The target is a CGNR zinc finger domain-containing protein from Candidatus Dormibacteraeota bacterium.

Target sequence: MADDKAAPGRLALVQDFVNTAEWDEDRDDLATPEGLAAWLAGQGLPGERPDEDDVRRAVRLREAIRMLCVANNGGVLRDGDLDELNRAAESARLRPRFRSGGASELEPEAGGLEGALGRVVAAIHEAMAQGTWSRLKGCRNEACQYAFYDHTRNHAGAWCSMQSCGNREKARRFRSSRRDATPPET

Starting antibody Fv, numbered sequentially along each chain: VH: QVQLQQWGAGLLKPSETLSLTCAVYGGKAIPNYNSWIRQPPGKGLEWIGEIFFVHLPTYNPSLKSRVTISVDTSKNQFSLKLSSVTAADTAVYYCARQALPNRGGAFANWGQGTLVTVSS VL: DVVMTQSPLSLPVTPGEPASISCRSSQSLSNSNGDNLHDWYLQKPGQSPQLLIYLVSNLDSGVPDRFSGSGSGTDFTLKISRVEAEDVGVYYCMQSLHSKYTFGQGTKVEIK

All structures and binding effects below are computed predictions, and none has been tested in the lab.

## Mutant 1: VL Asp35Phe

VL Asp35, in CDR-L1, rests against the target's Val76. With phenylalanine in its place, predicted binding is stronger, and this mutant becomes the running best, the base for the next replacement.

The ring covers both Gly75 and Val76 of the target, and probably suits this nonpolar stretch of loop better than a carboxylate does. Elsewhere, VL Asn33 gains a hydrogen bond to the backbone of target Gly75, VH Leu100 meets target Arg78, and VH Leu56 loses target Glu63.

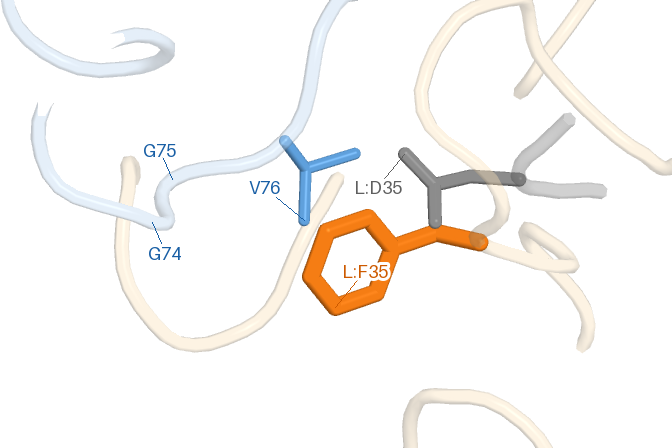
VL Asp35Phe, with the old side chain in gray, the new one in orange, and target Gly74, Gly75 and Val76 in blue. These views use one predicted model apiece and draw its polar contacts as dashes; the discussion ignores those that don't recur across predictions.

## Mutant 2: VH Leu56Val

In CDR-H2, VH Leu56 lies against Arg60 on a target helix. Shortening it to valine leaves predicted binding about the same, so leucine stays.

Valine only grazes that arginine, and VH Leu100 comes away from target Arg78. Neither contact seems to matter much in this design.

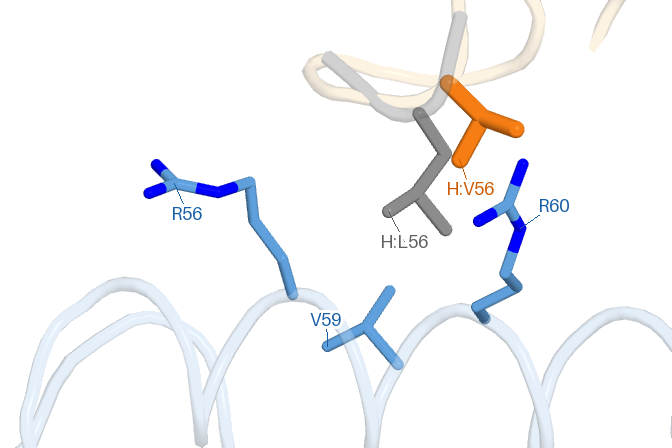
VH Leu56Val beside target Arg56, Val59 and Arg60.

## Mutant 3: VH Thr58Asn

Asparagine replaces VH Thr58, a CDR-H2 residue with no lasting hold on the target. The mutant ranks about level with the running best and is set aside.

Asparagine finds no partner either. VH Leu100 moves from target Arg78 to Glu142, and VH Glu50 loses its salt bridge to that arginine, at no apparent net cost.

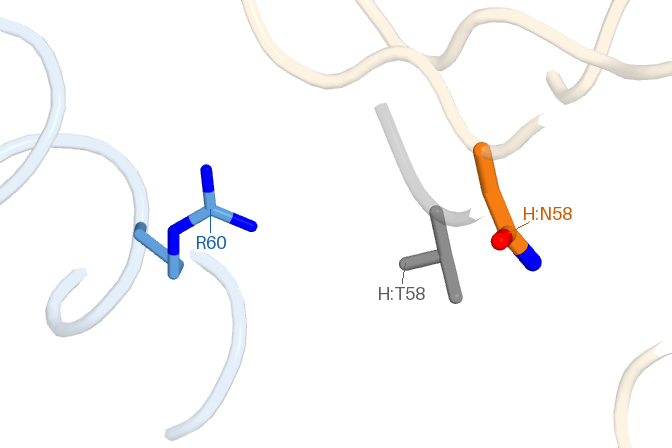
VH Thr58Asn with target Arg60.

## Mutant 4: VH Lys28Tyr

VH Lys28 in CDR-H1 forms a salt bridge with target Asp26. Tyrosine here is expected neither to help nor to hurt, and lysine is retained.

The ring leans on target Ala143 instead, while VH Ile30 picks up target Gln145 and VH Leu100 leaves target Arg78. The new packing may roughly repay the lost charge pair.

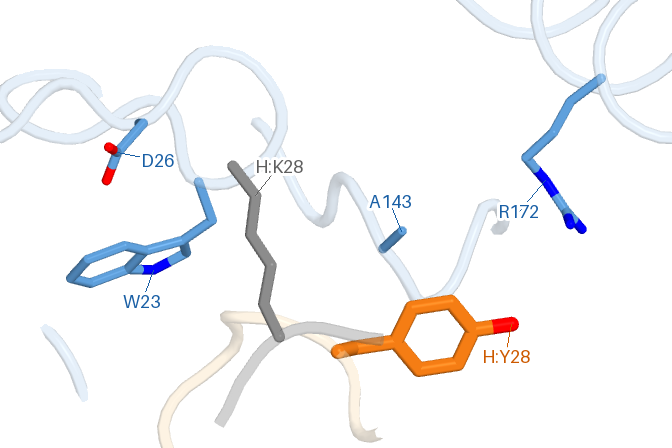
VH Lys28Tyr among target Trp23, Asp26, Ala143 and Arg172.

## Mutant 5: VH Asn102Lys

This replacement puts a positive charge on CDR-H3, where VH Asn102 brushes target Arg140 and Glu142. The prediction hardly moves, and the running best stands.

Lysine ends up near target Arg173, another positive residue, and target Arg78 loses both a hydrogen bond from VH Gln98 and contact with VH Leu100. These changes look unfavorable, so the contacts do not explain the tie.

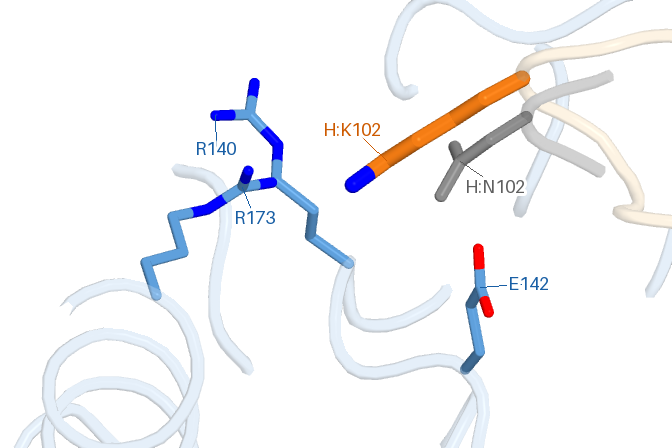
VH Asn102Lys with target Arg140, Glu142 and Arg173.

## Mutant 6: VH Thr58Glu

VH Thr58, still without a stable target partner, now becomes glutamate. By the score the two designs are about equal, so threonine remains.

Glutamate makes no consistent contact, and VH Leu100 again trades target Arg78 for Glu142. A side chain that does not engage the target plausibly has little effect, whatever its charge.

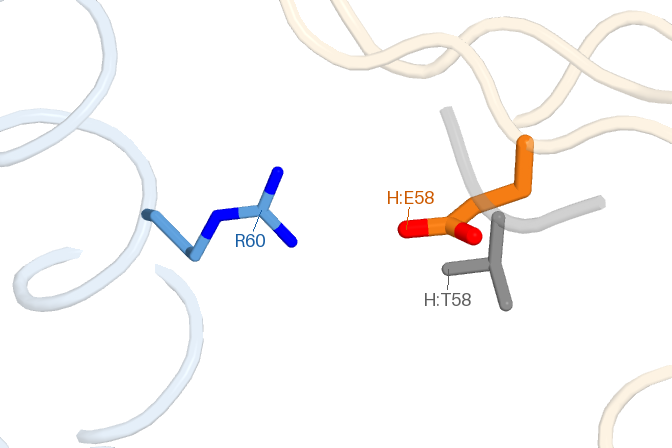
VH Thr58Glu with target Arg60.

## Mutant 7: VH Phe53Leu

VH Phe53 in CDR-H2 presses against target Trp23 and Val59, both in helices. The leucine mutant comes out ahead in the prediction and takes over as the running best.

Leucine keeps target Trp23 and contacts Glu63 in place of Val59, while VH Gln98 loses its hydrogen bond to target Arg78. A smaller, more flexible hydrophobic group may fit between these helical residues more easily than a flat ring.

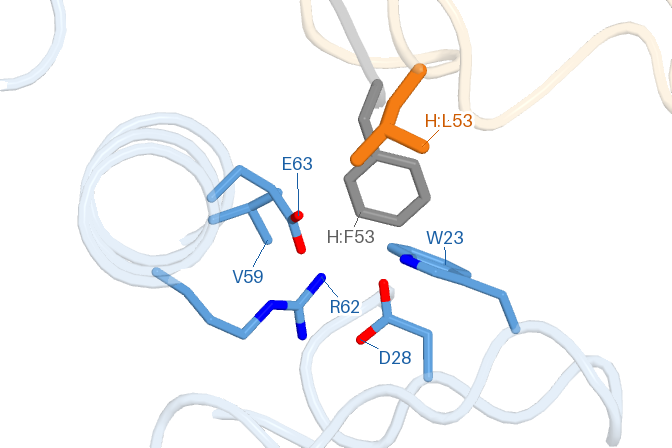
VH Phe53Leu among target Trp23, Asp28, Val59, Arg62 and Glu63.

## Mutant 8: VH Pro31Thr, VH Leu56Arg and VL Leu55Arg

Three nonpolar residues change together. VH Pro31 in CDR-H1 touches target Trp23, VH Leu56 sits on target Val59 and Arg60, and VL Leu55 in CDR-L2 meets target Val76. With threonine at the first site and arginines at the others, predicted binding is far weaker, and all three are discarded.

The antibody shifts on the target. VH Arg56 pairs with target Glu84 but lies close to Arg60 and Arg87, and VL Arg55 approaches target Arg140. VH Thr31 keeps target Trp23 and adds a backbone hydrogen bond to Gln145. Although other contacts appear, VH Leu53 loses target Trp23, and the hydrogen bonds from VH Tyr33 to target Arg78 and VL Asn33 to target Gly75 break. Charge repulsion and lost hydrophobic packing are likely causes, but no single replacement can be blamed.

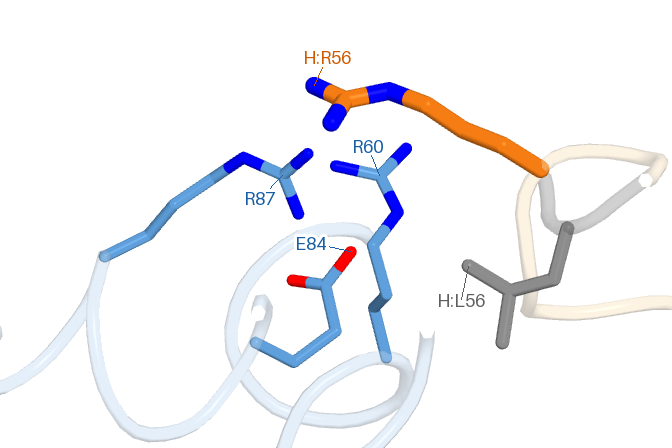
VH Leu56Arg with target Arg60, Glu84 and Arg87, the old binder superimposed on the new pose.

## Mutant 9: VL Asn31Ile, Ser32Asn and Phe35Leu

These replacements all fall in CDR-L1. VL Asn31 hydrogen-bonds to the backbone of target Leu77, VL Ser32 bonds to target Asp79 through both backbone and side chain, and VL Phe35 covers target Val76. The mutant ranks far lower than the running best and is dropped.

The antibody cannot be placed reliably on the target, so there are no new contacts to read. Isoleucine's side chain cannot hydrogen-bond, and disruption of the loop's polar network is a reasonable guess, though the three effects cannot be separated.

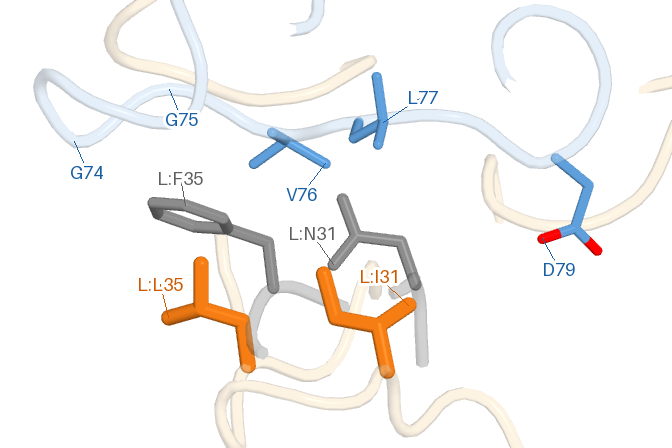
VL Phe35Leu and Asn31Ile with target Gly74, Gly75, Val76, Leu77 and Asp79.

## Mutant 10: VL Leu97Arg

VL Leu97 in CDR-L3 lies against target Asp79. Arginine makes no appreciable difference to predicted binding and is not carried forward.

It does form a salt bridge with that aspartate. The cost of taking water away from two charges can offset their attraction, which may be happening here.

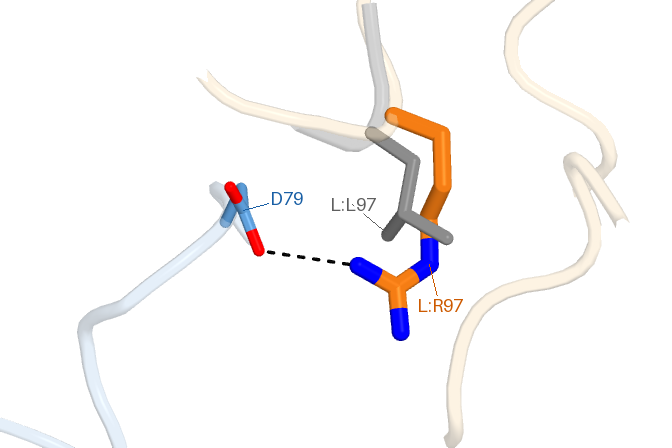
VL Leu97Arg beside target Asp79.

## Mutant 11: VH Gly105Phe

VH Gly105 in CDR-H3 has no side chain and no regular contact with the target. Phenylalanine at this position is expected to help, and it joins the running best.

The ring settles against target Arg78, which loses its hydrogen bond to VH Tyr33. Aromatic rings pair well with arginine's long chain and flat, charged tip, and the added packing probably outweighs the missing bond.

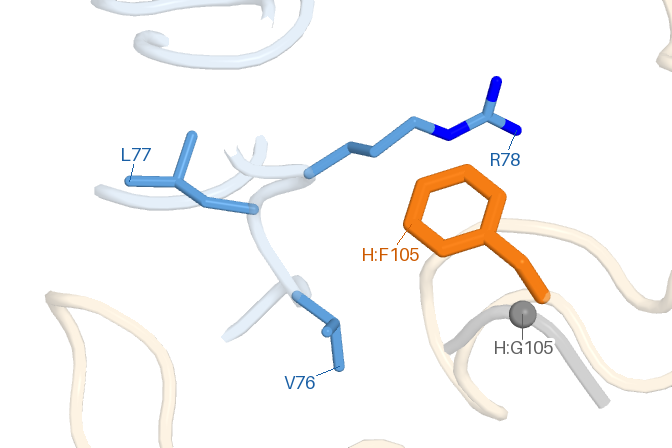
VH Gly105Phe with target Val76, Leu77 and Arg78.

## Mutant 12: VL Leu55Ile

VL Leu55, resting on target Val76, is exchanged for its isomer isoleucine. The mutant is inferior by the score, so leucine stays.

Isoleucine scarcely reaches the valine. The two side chains are similarly hydrophobic, which points to shape: branching nearer the backbone seems to draw bulk away from the target.

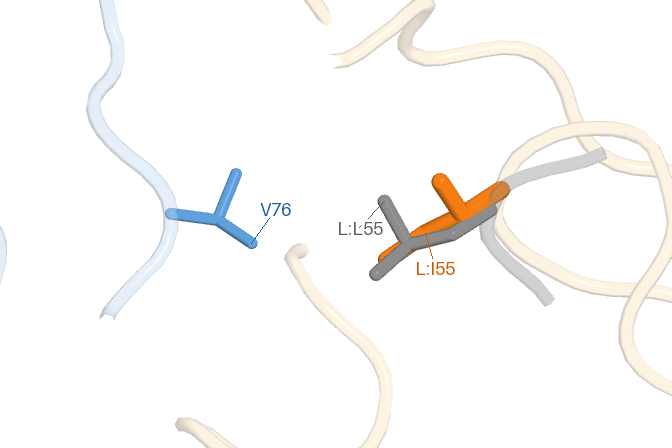
VL Leu55Ile beside target Val76.

## Mutant 13: VH Pro31Phe, Phe52Leu and Thr58Asp

VH Pro31 contacts target Trp23, VH Phe52 in CDR-H2 contacts target Glu63, and VH Thr58 has no firm partner. Changing them to phenylalanine, leucine and aspartate, respectively, strengthens predicted binding, and all three enter the running best.

VH Phe31 spans target Trp23 and Ala143, VH Leu52 keeps target Glu63, and VH Asp58 remains unengaged. VH His55 also gains packing against target Ala31. The ring's broader nonpolar contact is a plausible contributor, but the gain belongs to the set as a whole.

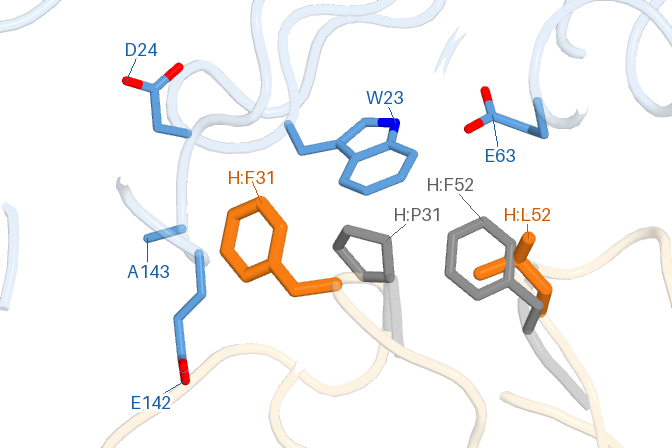
VH Pro31Phe and Phe52Leu with target Trp23, Asp24, Glu63, Glu142 and Ala143.

## Mutant 14: VH Pro57Ile

Isoleucine replaces VH Pro57 in CDR-H2, which makes no sustained target contact. The prediction is essentially a draw, and proline is kept.

Isoleucine skims target Arg60, and neighboring VH Asp58 forms a salt bridge with it. Meanwhile VH Phe31 loses target Ala143, so the changes may cancel.

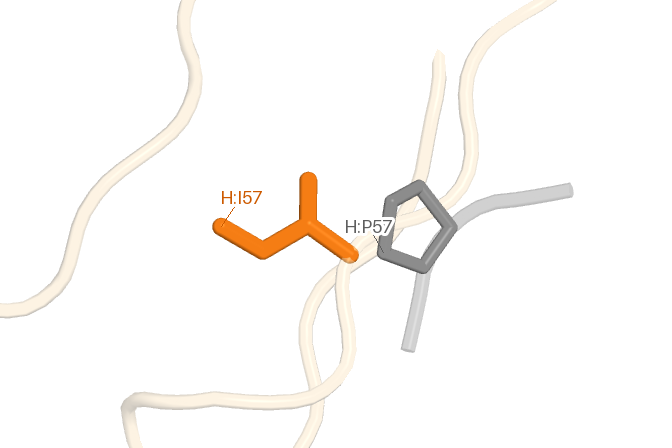
VH Pro57Ile, with no target residue near enough to draw.

## Mutant 15: VH Leu56Val

VH Leu56 now lies across target Val59, Arg60 and Glu63, and valine is tried in this new setting. It comes out behind in the prediction and is not adopted.

Of those three target residues, valine holds only Arg60. When the same replacement was neutral in mutant 2, that arginine was leucine's only packing partner. The longer side chain apparently matters once it reaches more of the helix.

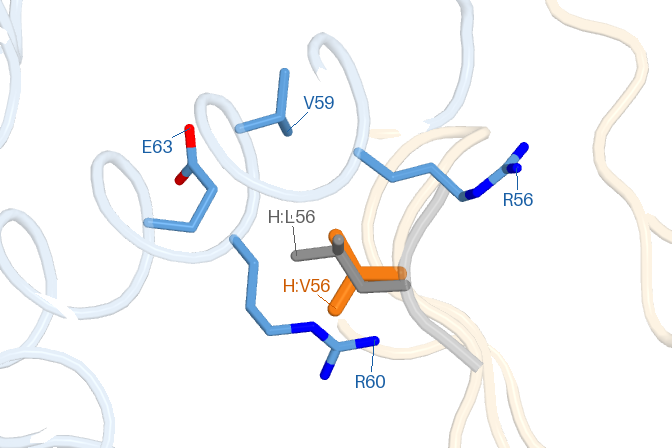
VH Leu56Val beside target Arg56, Val59, Arg60 and Glu63.

## Mutant 16: VH His55Gln

VH His55 in CDR-H2 nestles against target Ala31 and hydrogen-bonds to its backbone. The glutamine mutant ranks about the same, leaving the running best unchanged.

Glutamine gives up that bond and lightly touches target Ala31, Val55, Arg56 and Val59. Either the bond adds little or these diffuse contacts make up for it.

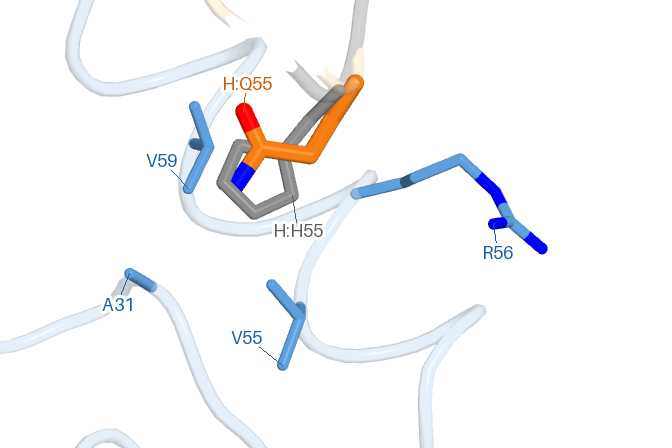
VH His55Gln among target Ala31, Val55, Arg56 and Val59.

## Mutant 17: VL His98Lys

VL His98 in CDR-L3 hydrogen-bonds to target Asp79 in the starting design but has no persistent contact in the running best. Lysine leaves predicted binding much as it is, so histidine remains.

Lysine also stays unengaged, which fits the neutral result, although VH Tyr33 regains its hydrogen bond to target Arg78.

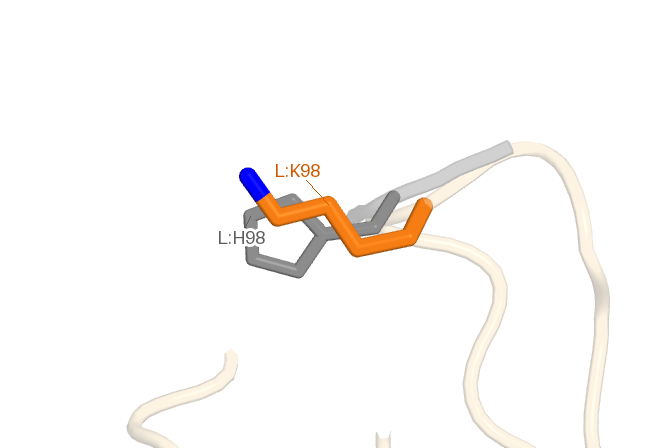
VL His98Lys, with no target residue close enough to show.

## The final design

Mutant 13 is the best overall, with far stronger predicted binding than the start and a confidently modeled interface. It carries VL Asp35Phe and VH Pro31Phe, Phe52Leu, Phe53Leu, Thr58Asp and Gly105Phe.

Final sequence: VH: QVQLQQWGAGLLKPSETLSLTCAVYGGKAIFNYNSWIRQPPGKGLEWIGEILLVHLPDYNPSLKSRVTISVDTSKNQFSLKLSSVTAADTAVYYCARQALPNRGFAFANWGQGTLVTVSS VL: DVVMTQSPLSLPVTPGEPASISCRSSQSLSNSNGFNLHDWYLQKPGQSPQLLIYLVSNLDSGVPDRFSGSGSGTDFTLKISRVEAEDVGVYYCMQSLHSKYTFGQGTKVEIK

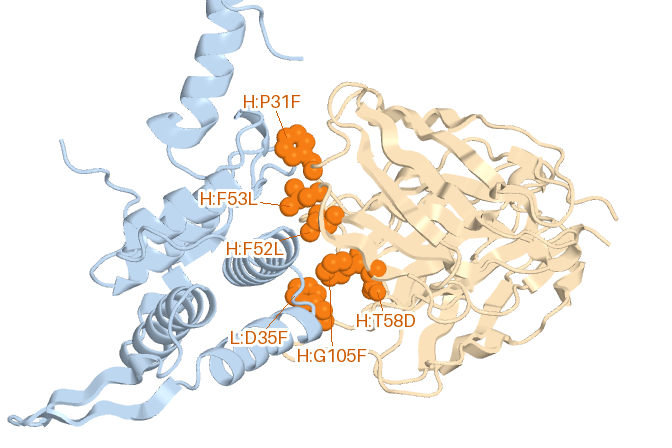
The final complex, with the target in pale blue, the binder in pale orange, and side chains that differ from the start as orange spheres.

## What this target wants

Along the target's stretch from Gly75 to Asp79, the predictions favor hydrophobic cover combined with well-placed hydrogen bonds. VL Phe35, Leu37 and Leu55 surround target Val76, while the small polar VL Asn31, Ser32 and Asn33 bond to the target's backbone and Asp79. Target Arg78 sits among the aromatic rings of VH Tyr33, VH Phe105 and VL Tyr101, with VH Glu50 supplying the opposite charge.

On the helices, the predictions favor leucines at VH 53 and 56, which together cover target Trp23, Val59, Arg60 and Glu63. VH Phe31 and Leu52 also pack here, though they are favored only as part of a set. Nearby, VH Pro101 spans target Val70 and the loop around Glu142.

The predictions argue against beta-branched substitutes for the well-packed leucines at VH 56 and VL 55. Combinations that put arginines at those sites, near the target's own arginines, or that rewrite the CDR-L1 contacts fare much worse still. Extra salt bridges bring no clear predicted gain, whereas every improvement includes a hydrophobic side chain fitted against the target.